# Substitutions in an antibody Fv against an XRE-family regulator

An aspartate on one helix of the target meets both chains of the starting antibody Fv. The target is a putative XRE-family transcriptional regulator from Actinomycetes, or possibly one domain of it. None of these binders has been made or tested, and all structures and binding effects are predictions.

Target: MAPPGIGRLIRLARQRRGLSQYQVADALASCSGNHCVDRNRVARWERGGRVPDPYWRHWLGLVLELPRGRLDQAARISYAQRDYYGRIRR

Starting design: VH: QVQLQESGPGLVKPSETLSLTCTVSGFSSSSSLWSWIRQPPGKGLEWIGYITSTGNKYFHSPLKSRVTISVDTSKNQFSLKLSSVTAADTAVYYCAKLVIEFSSSSYTVRPTYYWGQGTLVTVSS VL: DIQMTQSPSSLSASVGDRVTITCRASENISKYLAWYQQKQGKAPKLLLYAASNLEDGVPSRFSGSGSGTDYTLTISSLQPEDFATYFCQHQYRYPRTFGQGTKLEIK

In silico complex, binder last:
Amino acid sequence: MAPPGIGRLIRLARQRRGLSQYQVADALASCSGNHCVDRNRVARWERGGRVPDPYWRHWLGLVLELPRGRLDQAARISYAQRDYYGRIRR
Amino acid sequence: QVQLQESGPGLVKPSETLSLTCTVSGFSSSSSLWSWIRQPPGKGLEWIGYITSTGNKYFHSPLKSRVTISVDTSKNQFSLKLSSVTAADTAVYYCAKLVIEFSSSSYTVRPTYYWGQGTLVTVSS
Amino acid sequence: DIQMTQSPSSLSASVGDRVTITCRASENISKYLAWYQQKQGKAPKLLLYAASNLEDGVPSRFSGSGSGTDYTLTISSLQPEDFATYFCQHQYRYPRTFGQGTKLEIK
């Protein structure tokens, strides 16, 4: 069974904790001190519109209580999927 | 019940290195943000820096060149080293752990620090 | 770095008084502000977070308000156990600097 991409992993981890996307965004901003994250950014990560970079994967691990290695593996899966389908974009 | 306990020498000579260890006990998540704060006798609190369990760190800029913070997650310990100390570095040193809690009555993150009891370090000849 | 300035630096009051302590940030901190109580010889204790949210177990006589750069801690009816030093701390970015403290003494 192939593990999910990072968007699904983030969504499932958030939902298991009973958290809204707003709560995750606020926790990320508060913990990191970087306020360039909001609910829309979290939503975009979850639906696969963007892959969170290594910086945000660090803070996501803290907020969602996920091992960094699991987030990094899920990001690699998501990048592989985007590279394949990315060759179709105009 | 997270508990933090600072340990290390209470007396350090000028120009030497102050070295402290914080031991964390009780329930704790695998992902943690841990910090050091100090308070000179009779004065206010000064935030020193943080480290996360994966080694991400940040230091208050006046101290940055002299400060090393490290973590040993296998022992639930993190440490502070402050080099080239002077009398101005005499303080009670606290370790603290950031805890992220989501209130059932609020949609706001509660960054709650669990604090150690503090340990006085005196810099004197 | 964001500088936090508390006022007053010390304050004498009687049991039952209403006490107000202010904290000014050098920049907008968007209500990312905590208040702490510190009794002599003890570590600081969190009272309020996000400017106005009461930490669990803290008596309701403590309240906080403010936005932008200006914040206030209020104790509505001072009790004997409230004599302590109070600190604000911003939590907007790093470093998370503290105000210099306000010492509250019994008259």
């Amino acid at each position: 069974m192939a593990p999910p991409g990072i968007g699904r992993l983030i969504r499932l981890a958030r939902q298991r904790r009973g958290l809204s996307q707003y709560q995750v965004a606020d926790a990320l901003a508060s913990c990191s001190g970087n306020h360039c994250v909001d609910r829309n950014r979290v939503a975009r990560w979850e639906r696969g519109g963007r892959v969170p970079d290594p910086y945000w994967r660090h803070w996501l691990g803290l907020v969602l209580e996920l091992p960094r290695g699991r987030l990094d593996q899920a990001a690699r899966i998501s990048y592989a999927q985007r590279d394949y389908y990315g060759r179709i974009r105009r | 019940q997270v508990q933090l306990q600072e340990s290390g020498p209470g007396l350090v000579k000028p120009s030497e290195t102050l070295s402290l260890t914080c031991t964390v006990s009780g329930f704790s998540s695998s992902s943690s943000l841990w910090s050091w704060i100090r308070q000179p006798p009779g004065k206010g609190l000064e935030w020193i820096g943080y480290i996360t369990s994966t080694g991400n760190k940040y230091f208050h800029s006046p101290l940055k060149s002299r400060v090393t913070i490290s973590v040993d997650t296998s022992k639930n310990q993190f440490s502070l080293k402050l080099s080239s100390v002077t009398a101005a570095d005499t303080a009670v040193y606290y370790c603290a752990k950031l805890v992220i809690e989501f209130s059932s009555s609020s949609y706001t993150v509660r960054p709650t620090y669990y604090w150690g009891q503090g340990t006085l370090v005196t810099v004197s000849s | 770095d964001i500088q936090m300035t508390q006022s007053p630096s010390s304050l004498s009051a009687s049991v039952g008084d209403r006490v107000t302590i202010t904290c000014r940030a050098s920049e907008n901190i968007s209500k990312y502000l905590a208040w702490y109580q510190q009794k002599q010889g003890k570590a600081p204790k969190l009272l309020l977070y996000a400017a106005s949210n009461l930490e669990d177990g803290v008596p309701s006589r403590f309240s906080g308000s403010g936005s932008g750069t200006d914040y206030t801690l209020t104790i509505s009816s001072l009790q004997p156990e409230d004599f302590a030093t109070y600190f604000c701390q911003h939590q907007y970015r790093y470093p998370r600097t503290f105000g210099q403290g306000t010492k509250l003494e019994i008259k």

Numbering runs sequentially along each chain, without an antibody scheme. Each variant is compared with the parent sequence, the best design up to that point.

## Light-chain Y92K

Predicted affinity for the light-chain Y92K variant goes down. The CDR-L3 tyrosine lies against target His35 and makes a backbone hydrogen bond to it. The variant cannot be placed reliably, so lost ring packing is only a possible cause.

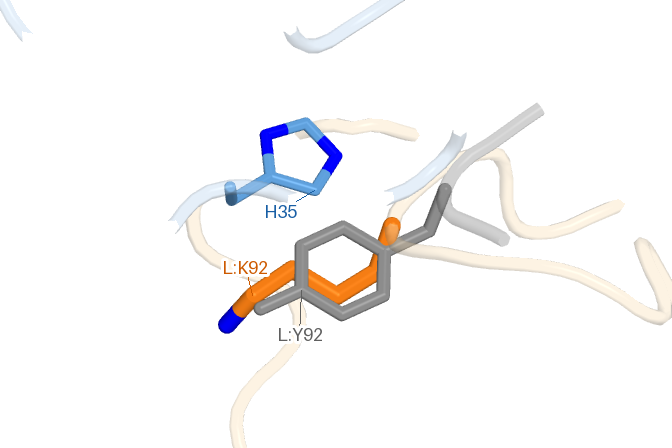
Light-chain Y92K near target His35, with the old side chain gray, the new one orange and the target blue. Here and below, any dashes link polar atoms that lie close in one sampled model; the text counts only contacts that most of the models share.

## Heavy-chain S31Y + E101K, light-chain Y32R

For heavy-chain S31Y + E101K with light-chain Y32R, computed affinity is higher, and this variant becomes the parent sequence. In CDR-L1, Arg32 replaces a hydrogen bond to target Asp26 with a salt bridge, hydrogen-bonds to Ser30 and still touches His35. In CDR-H1, the larger Tyr31 reaches target Glu65 and Leu66, whereas serine meets Leu62. Heavy-chain position 101 makes no lasting contact either way. Charge pairing and broader packing plausibly help, but their shares are unresolved.

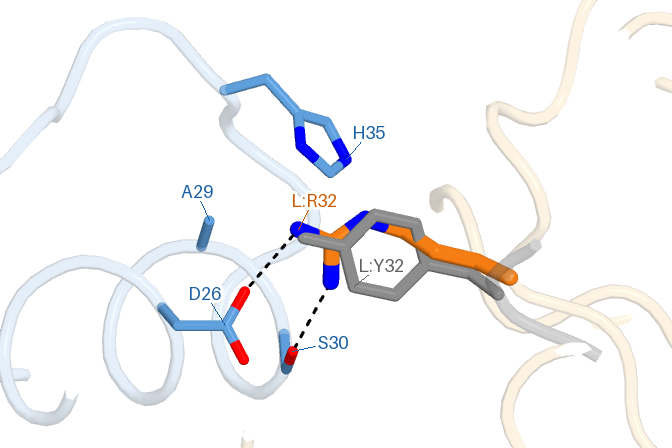
Light-chain Y32R with target Asp26, Ser30 and His35.

## Heavy-chain Y31S, light-chain R32Y + Y92K

With heavy-chain Y31S and light-chain R32Y + Y92K, the Fv is expected to bind less readily. The two reversions give up the salt bridge to target Asp26 and the packing against Glu65 and Leu66, which may explain the decline. Light-chain Lys92 here retains the contacts with target His35.

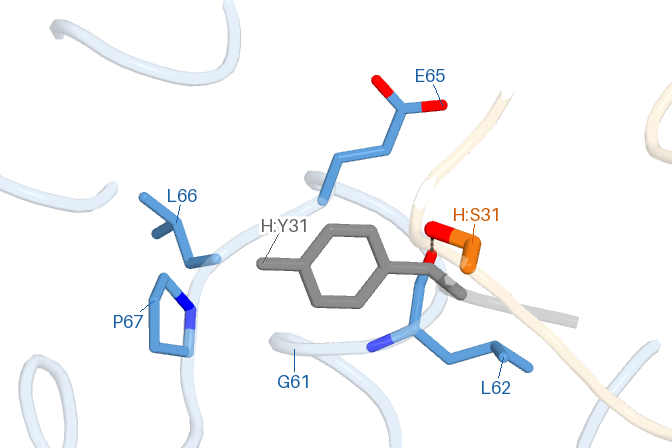
Heavy-chain Y31S with target Leu62, Glu65 and Leu66.

## Heavy-chain Y107N + V109K, light-chain Y94R

Predicted affinity for heavy-chain Y107N + V109K with light-chain Y94R falls sharply. In the parent sequence, heavy-chain Tyr107 touches target Ser20 and Tyr22, heavy-chain Val109 rests on Asp26 and Ala27, and light-chain Tyr94 meets Cys31 and Ser32. Long charged side chains may fit these packing positions poorly, but there is no reliable pose to confirm it.

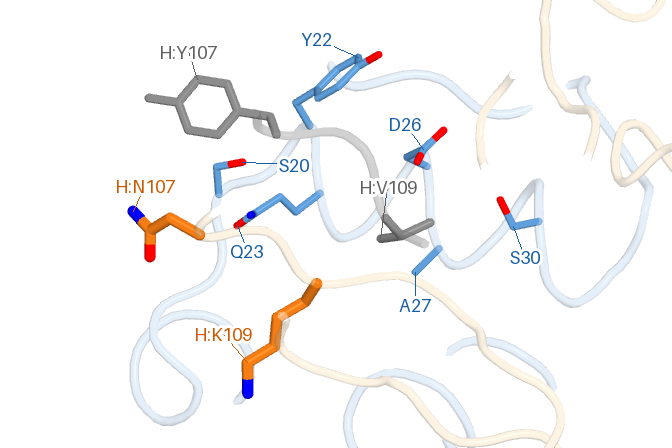
Heavy-chain Y107N + V109K laid onto the parent pose, near target Tyr22, Asp26 and Ala27.

## Heavy-chain S53Y

For heavy-chain S53Y, modelled affinity is higher, and the substitution is carried forward. This CDR-H2 serine has no stable partner, whereas tyrosine lies along target His58, Gly61 and Leu62 and hydrogen-bonds to the His58 backbone. Covering this helical surface apparently outweighs the packing lost by heavy-chain Tyr50 and Thr52.

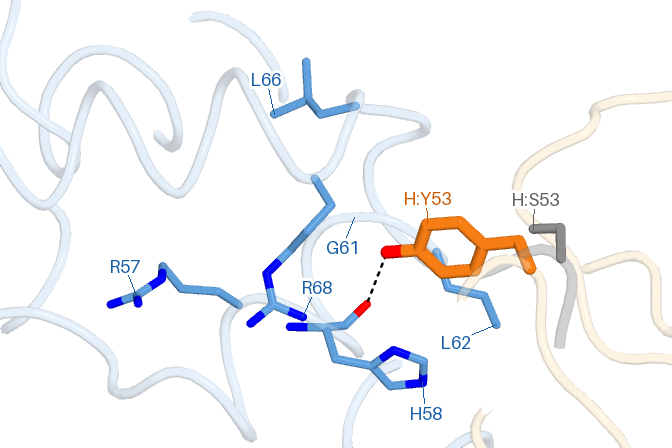
Heavy-chain S53Y with target His58, Gly61 and Leu62.

## Heavy-chain Y50W + L98S, light-chain Y92W

With heavy-chain Y50W + L98S and light-chain Y92W, the Fv is expected to bind much as before, and the parent sequence stands. Heavy-chain Trp50 meets target Trp59 more fully, but heavy-chain positions 98 and 53 lose Cys31 and His58, respectively. These effects may cancel. Light-chain Trp92 preserves the contacts with target His35.

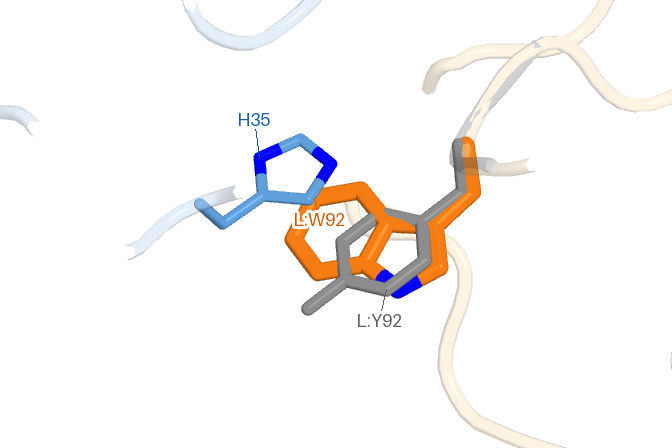
Light-chain Y92W with target His35.

## Heavy-chain Y107G

Predicted affinity for heavy-chain Y107G stays about the same, and it is not retained. The CDR-H3 ring only grazes target Ser20 and Gln23, while glycine makes a backbone hydrogen bond to Gln23. The ring therefore appears dispensable.

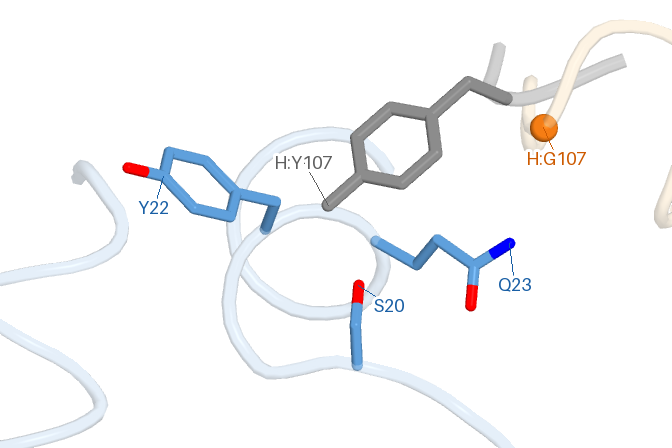
Heavy-chain Y107G with target Ser20, Tyr22 and Gln23.

## Heavy-chain S32F + Y50S + T108N

For heavy-chain S32F + Y50S + T108N, computed affinity is lower. Positions 32 and 108 remain marginal contacts, near target Leu62 and Asp26 respectively, and position 50 loses its faint contact with Trp59. Light-chain Tyr94 also loses target Ser32. These small shifts do not clearly explain the decline.

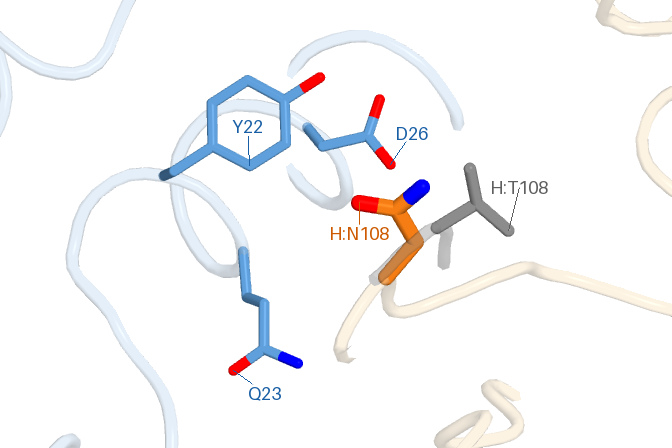
Heavy-chain T108N with target Gln23 and Asp26.

## Heavy-chain F102M, light-chain Y94K + R96N

With heavy-chain F102M and light-chain Y94K + R96N, the Fv is expected to bind far less readily. Heavy-chain Phe102 spans target Leu19, Gln23 and Ala27, but methionine reaches only Leu19. Light-chain position 94 stops packing against target Ser32, and position 96 loses its hydrogen bond to the Ser30 backbone. The losses probably add up across the two CDR3 loops.

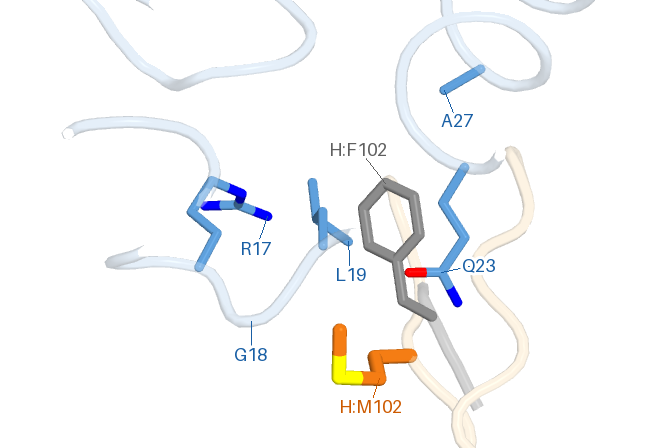
Heavy-chain F102M with target Leu19, Gln23 and Ala27.

## Heavy-chain N56R

Predicted affinity for heavy-chain N56R is about unchanged, so the parent sequence stands. The CDR-H2 asparagine touches target His58, and the longer arginine also reaches Tyr55 and Trp59. The cost of desolvating and ordering a flexible charged side chain may offset this wider contact.

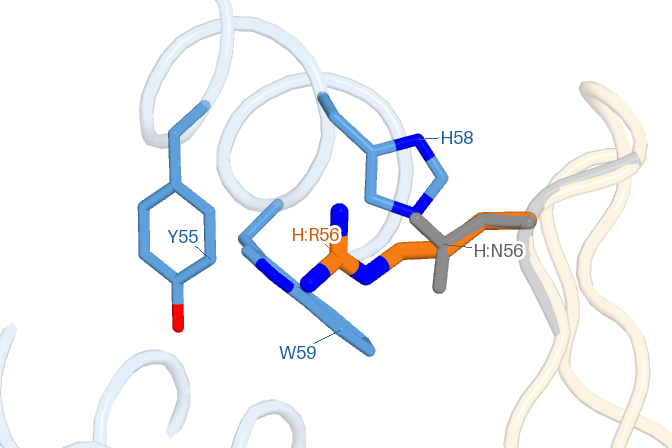
Heavy-chain N56R with target Tyr55, His58 and Trp59.

## Heavy-chain N56R + I100L + T112V

For heavy-chain N56R + I100L + T112V, modelled affinity is higher, and all three enter the parent sequence. Arg56 again spans target Tyr55, His58 and Trp59. In CDR-H3, Leu100 meets target Cys31 and Val63 as isoleucine does, and position 112 still has no lasting contact. Since N56R alone is neutral, the gain seems to require one or both CDR-H3 substitutions, perhaps through fit or loop shape.

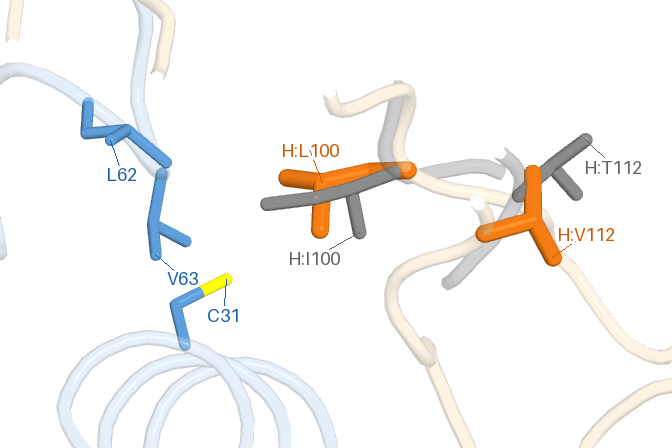
Heavy-chain I100L + T112V with target Cys31, Leu62 and Val63.

## Heavy-chain Y31F + L98I, light-chain R96I

With heavy-chain Y31F + L98I and light-chain R96I, the Fv is expected to bind about as before, and none is kept. Heavy-chain Phe31 still covers target Glu65, Leu66 and Pro67, suggesting that the ring matters more than the hydroxyl. Heavy-chain Ile98 loosens contact with target Cys31, and light-chain Ile96 loses hydrogen bonds to the Ser30 and Cys31 backbone. New packing of heavy-chain Pro111 against Cys31 may compensate.

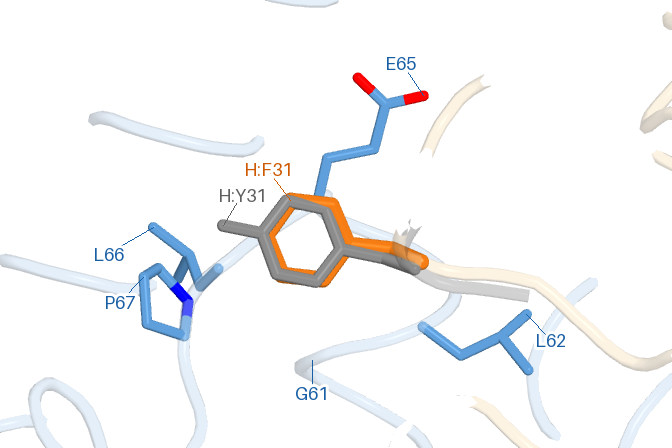
Heavy-chain Y31F with target Glu65, Leu66 and Pro67.

## Heavy-chain Y53S + T108A, light-chain R32E

Predicted affinity for heavy-chain Y53S + T108A with light-chain R32E drops steeply. Heavy-chain Ser53 no longer reaches target His58, Gly61 or Leu62, and heavy-chain Ala108 loses Asp26. Light-chain Glu32 still hydrogen-bonds to target Ser30 but forfeits the Asp26 salt bridge. Repulsion between the acids probably compounds the lost packing.

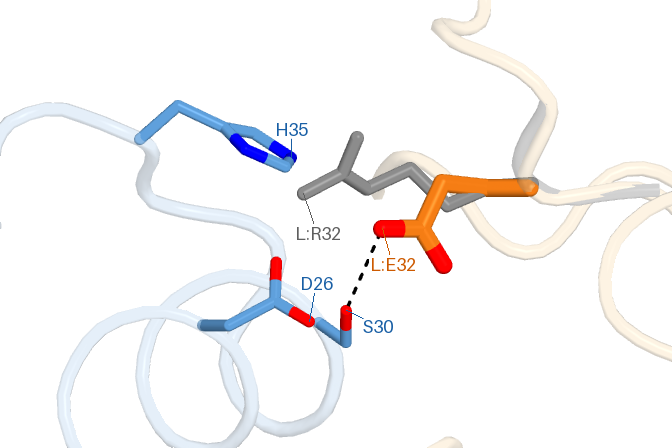
Light-chain R32E with target Asp26, Ser30 and His35.

## Heavy-chain R110K

For heavy-chain R110K, computed affinity is similar, and arginine stays. Lysine gives up packing against target Asp26 but preserves this CDR-H3 position's salt bridge to it, suggesting that either positive side chain serves.

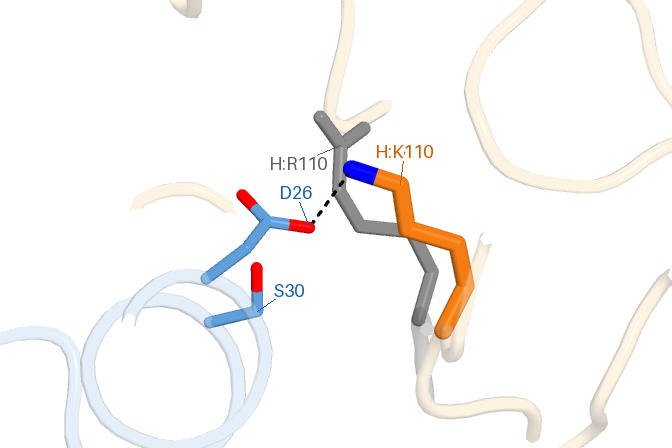
Heavy-chain R110K with target Asp26 and Ser30.

## Heavy-chain Y31S, light-chain Y92K + R93G

With heavy-chain Y31S and light-chain Y92K + R93G, the Fv is expected to bind less readily. Heavy-chain Ser31 keeps target Glu65 but loses Leu66 and Pro67. Light-chain Gly93 only brushes target Gly33, where arginine packs, while light-chain Lys92 retains His35. Thinner coverage of both target loops is a likely cause.

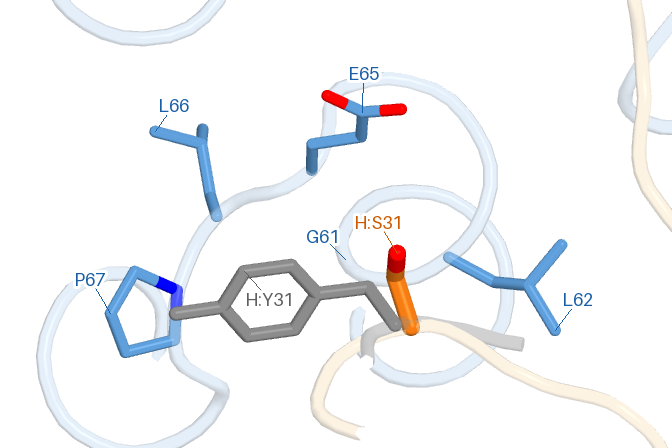
Heavy-chain Y31S with target Glu65, Leu66 and Pro67.

## Heavy-chain Y53H + P111S, light-chain Y94F

Predicted affinity for heavy-chain Y53H + P111S with light-chain Y94F goes down. Heavy-chain His53 retains only packing against target Leu62, and heavy-chain Ser111 largely loses Ser30. Light-chain Phe94 still meets target Ser32 but no longer bonds to the Cys31 backbone. Both tyrosine replacements remove hydrogen bonds to the target backbone, which may contribute.

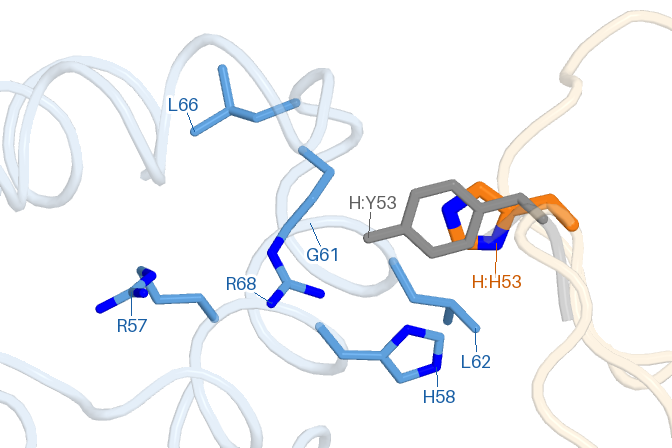
Heavy-chain Y53H with target His58, Gly61 and Leu62.

## Heavy-chain S29R + Y53F + L100W

For heavy-chain S29R + Y53F + L100W, modelled affinity is far lower. No dependable pose emerges, so explanations are tentative. Tryptophan may be too bulky for leucine's place against target Cys31 and Val63. The other substitutions remove hydroxyls from residues that hydrogen-bond to target Glu65 and to the His58 and Leu62 backbone.

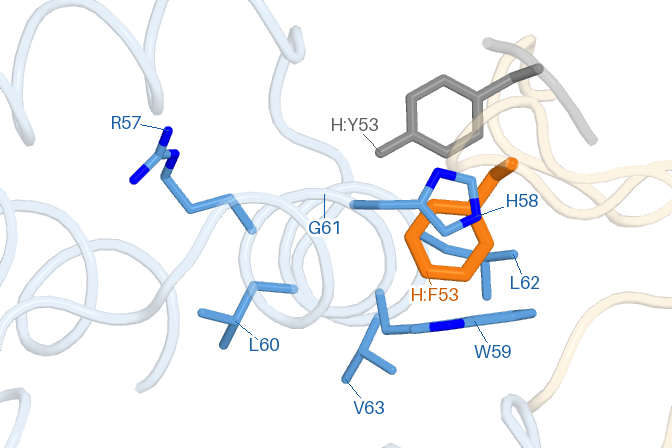
Heavy-chain Y53F laid onto the parent pose, near target His58, Gly61 and Leu62.

## Heavy-chain Y31L, light-chain R32N + Y92K

With heavy-chain Y31L and light-chain R32N + Y92K, the Fv is expected to bind far less readily. Heavy-chain Leu31 only skims target Leu62 and Glu65, leaving Leu66 and Pro67. Neutral light-chain Asn32 loses the salt bridge to target Asp26 and the hydrogen bond to Ser30. Light-chain Lys92 keeps target His35, so the contacts point mainly to the other two substitutions.

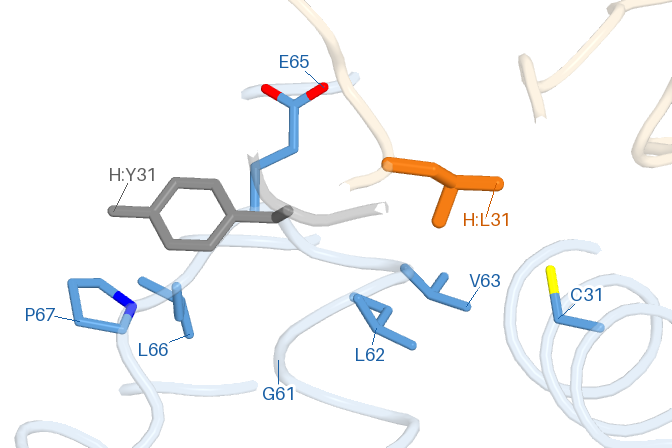
Heavy-chain Y31L with target Leu62, Glu65, Leu66 and Pro67.

## Heavy-chain S31Y + S53Y + N56R + I100L + E101K + T112V, light-chain Y32R

The best design overall carries these seven substitutions. Its predicted binding is far better than that of the starting design, and its interface is modelled with confidence.

Final design: VH: QVQLQESGPGLVKPSETLSLTCTVSGFSSSYSLWSWIRQPPGKGLEWIGYITYTGRKYFHSPLKSRVTISVDTSKNQFSLKLSSVTAADTAVYYCAKLVLKFSSSSYTVRPVYYWGQGTLVTVSS VL: DIQMTQSPSSLSASVGDRVTITCRASENISKRLAWYQQKQGKAPKLLLYAASNLEDGVPSRFSGSGSGTDYTLTISSLQPEDFATYFCQHQYRYPRTFGQGTKLEIK

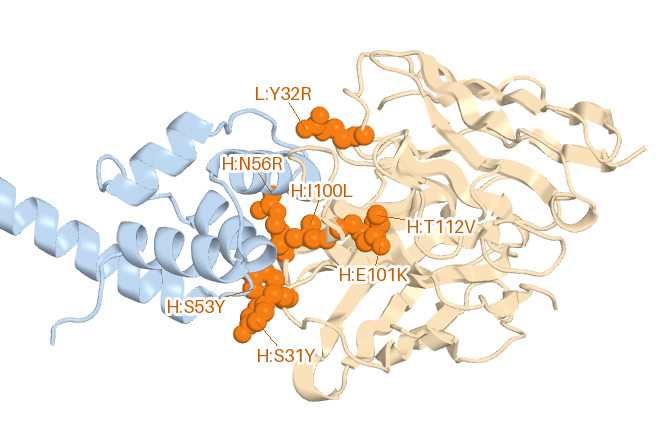
The final complex, with the target pale blue, the binder pale orange and side chains that differ from the start as orange spheres.

The predictions favor positive charge beside target Asp26, supplied by arginine at light-chain position 32 and arginine or lysine at heavy-chain position 110. They also favor tyrosine at heavy-chain position 53, along the target helix from His58 to Leu62, and an aromatic ring at heavy-chain position 31, over the loop from Glu65 to Pro67. Only the gain from Tyr53 is isolated by a single substitution.

Combined variants support keeping heavy-chain Leu100, Phe102 and Val109 for nonpolar packing, and light-chain Tyr94 and an aromatic at light-chain position 92 against target Cys31 to His35. The predictions argue against acidic or neutral replacements for light-chain Arg32, small side chains at heavy-chain positions 31 and 53, and lysine at light-chain position 92. More tentatively, they disfavor added bulk at heavy-chain position 100 and positive charge at heavy-chain position 109 or light-chain position 94.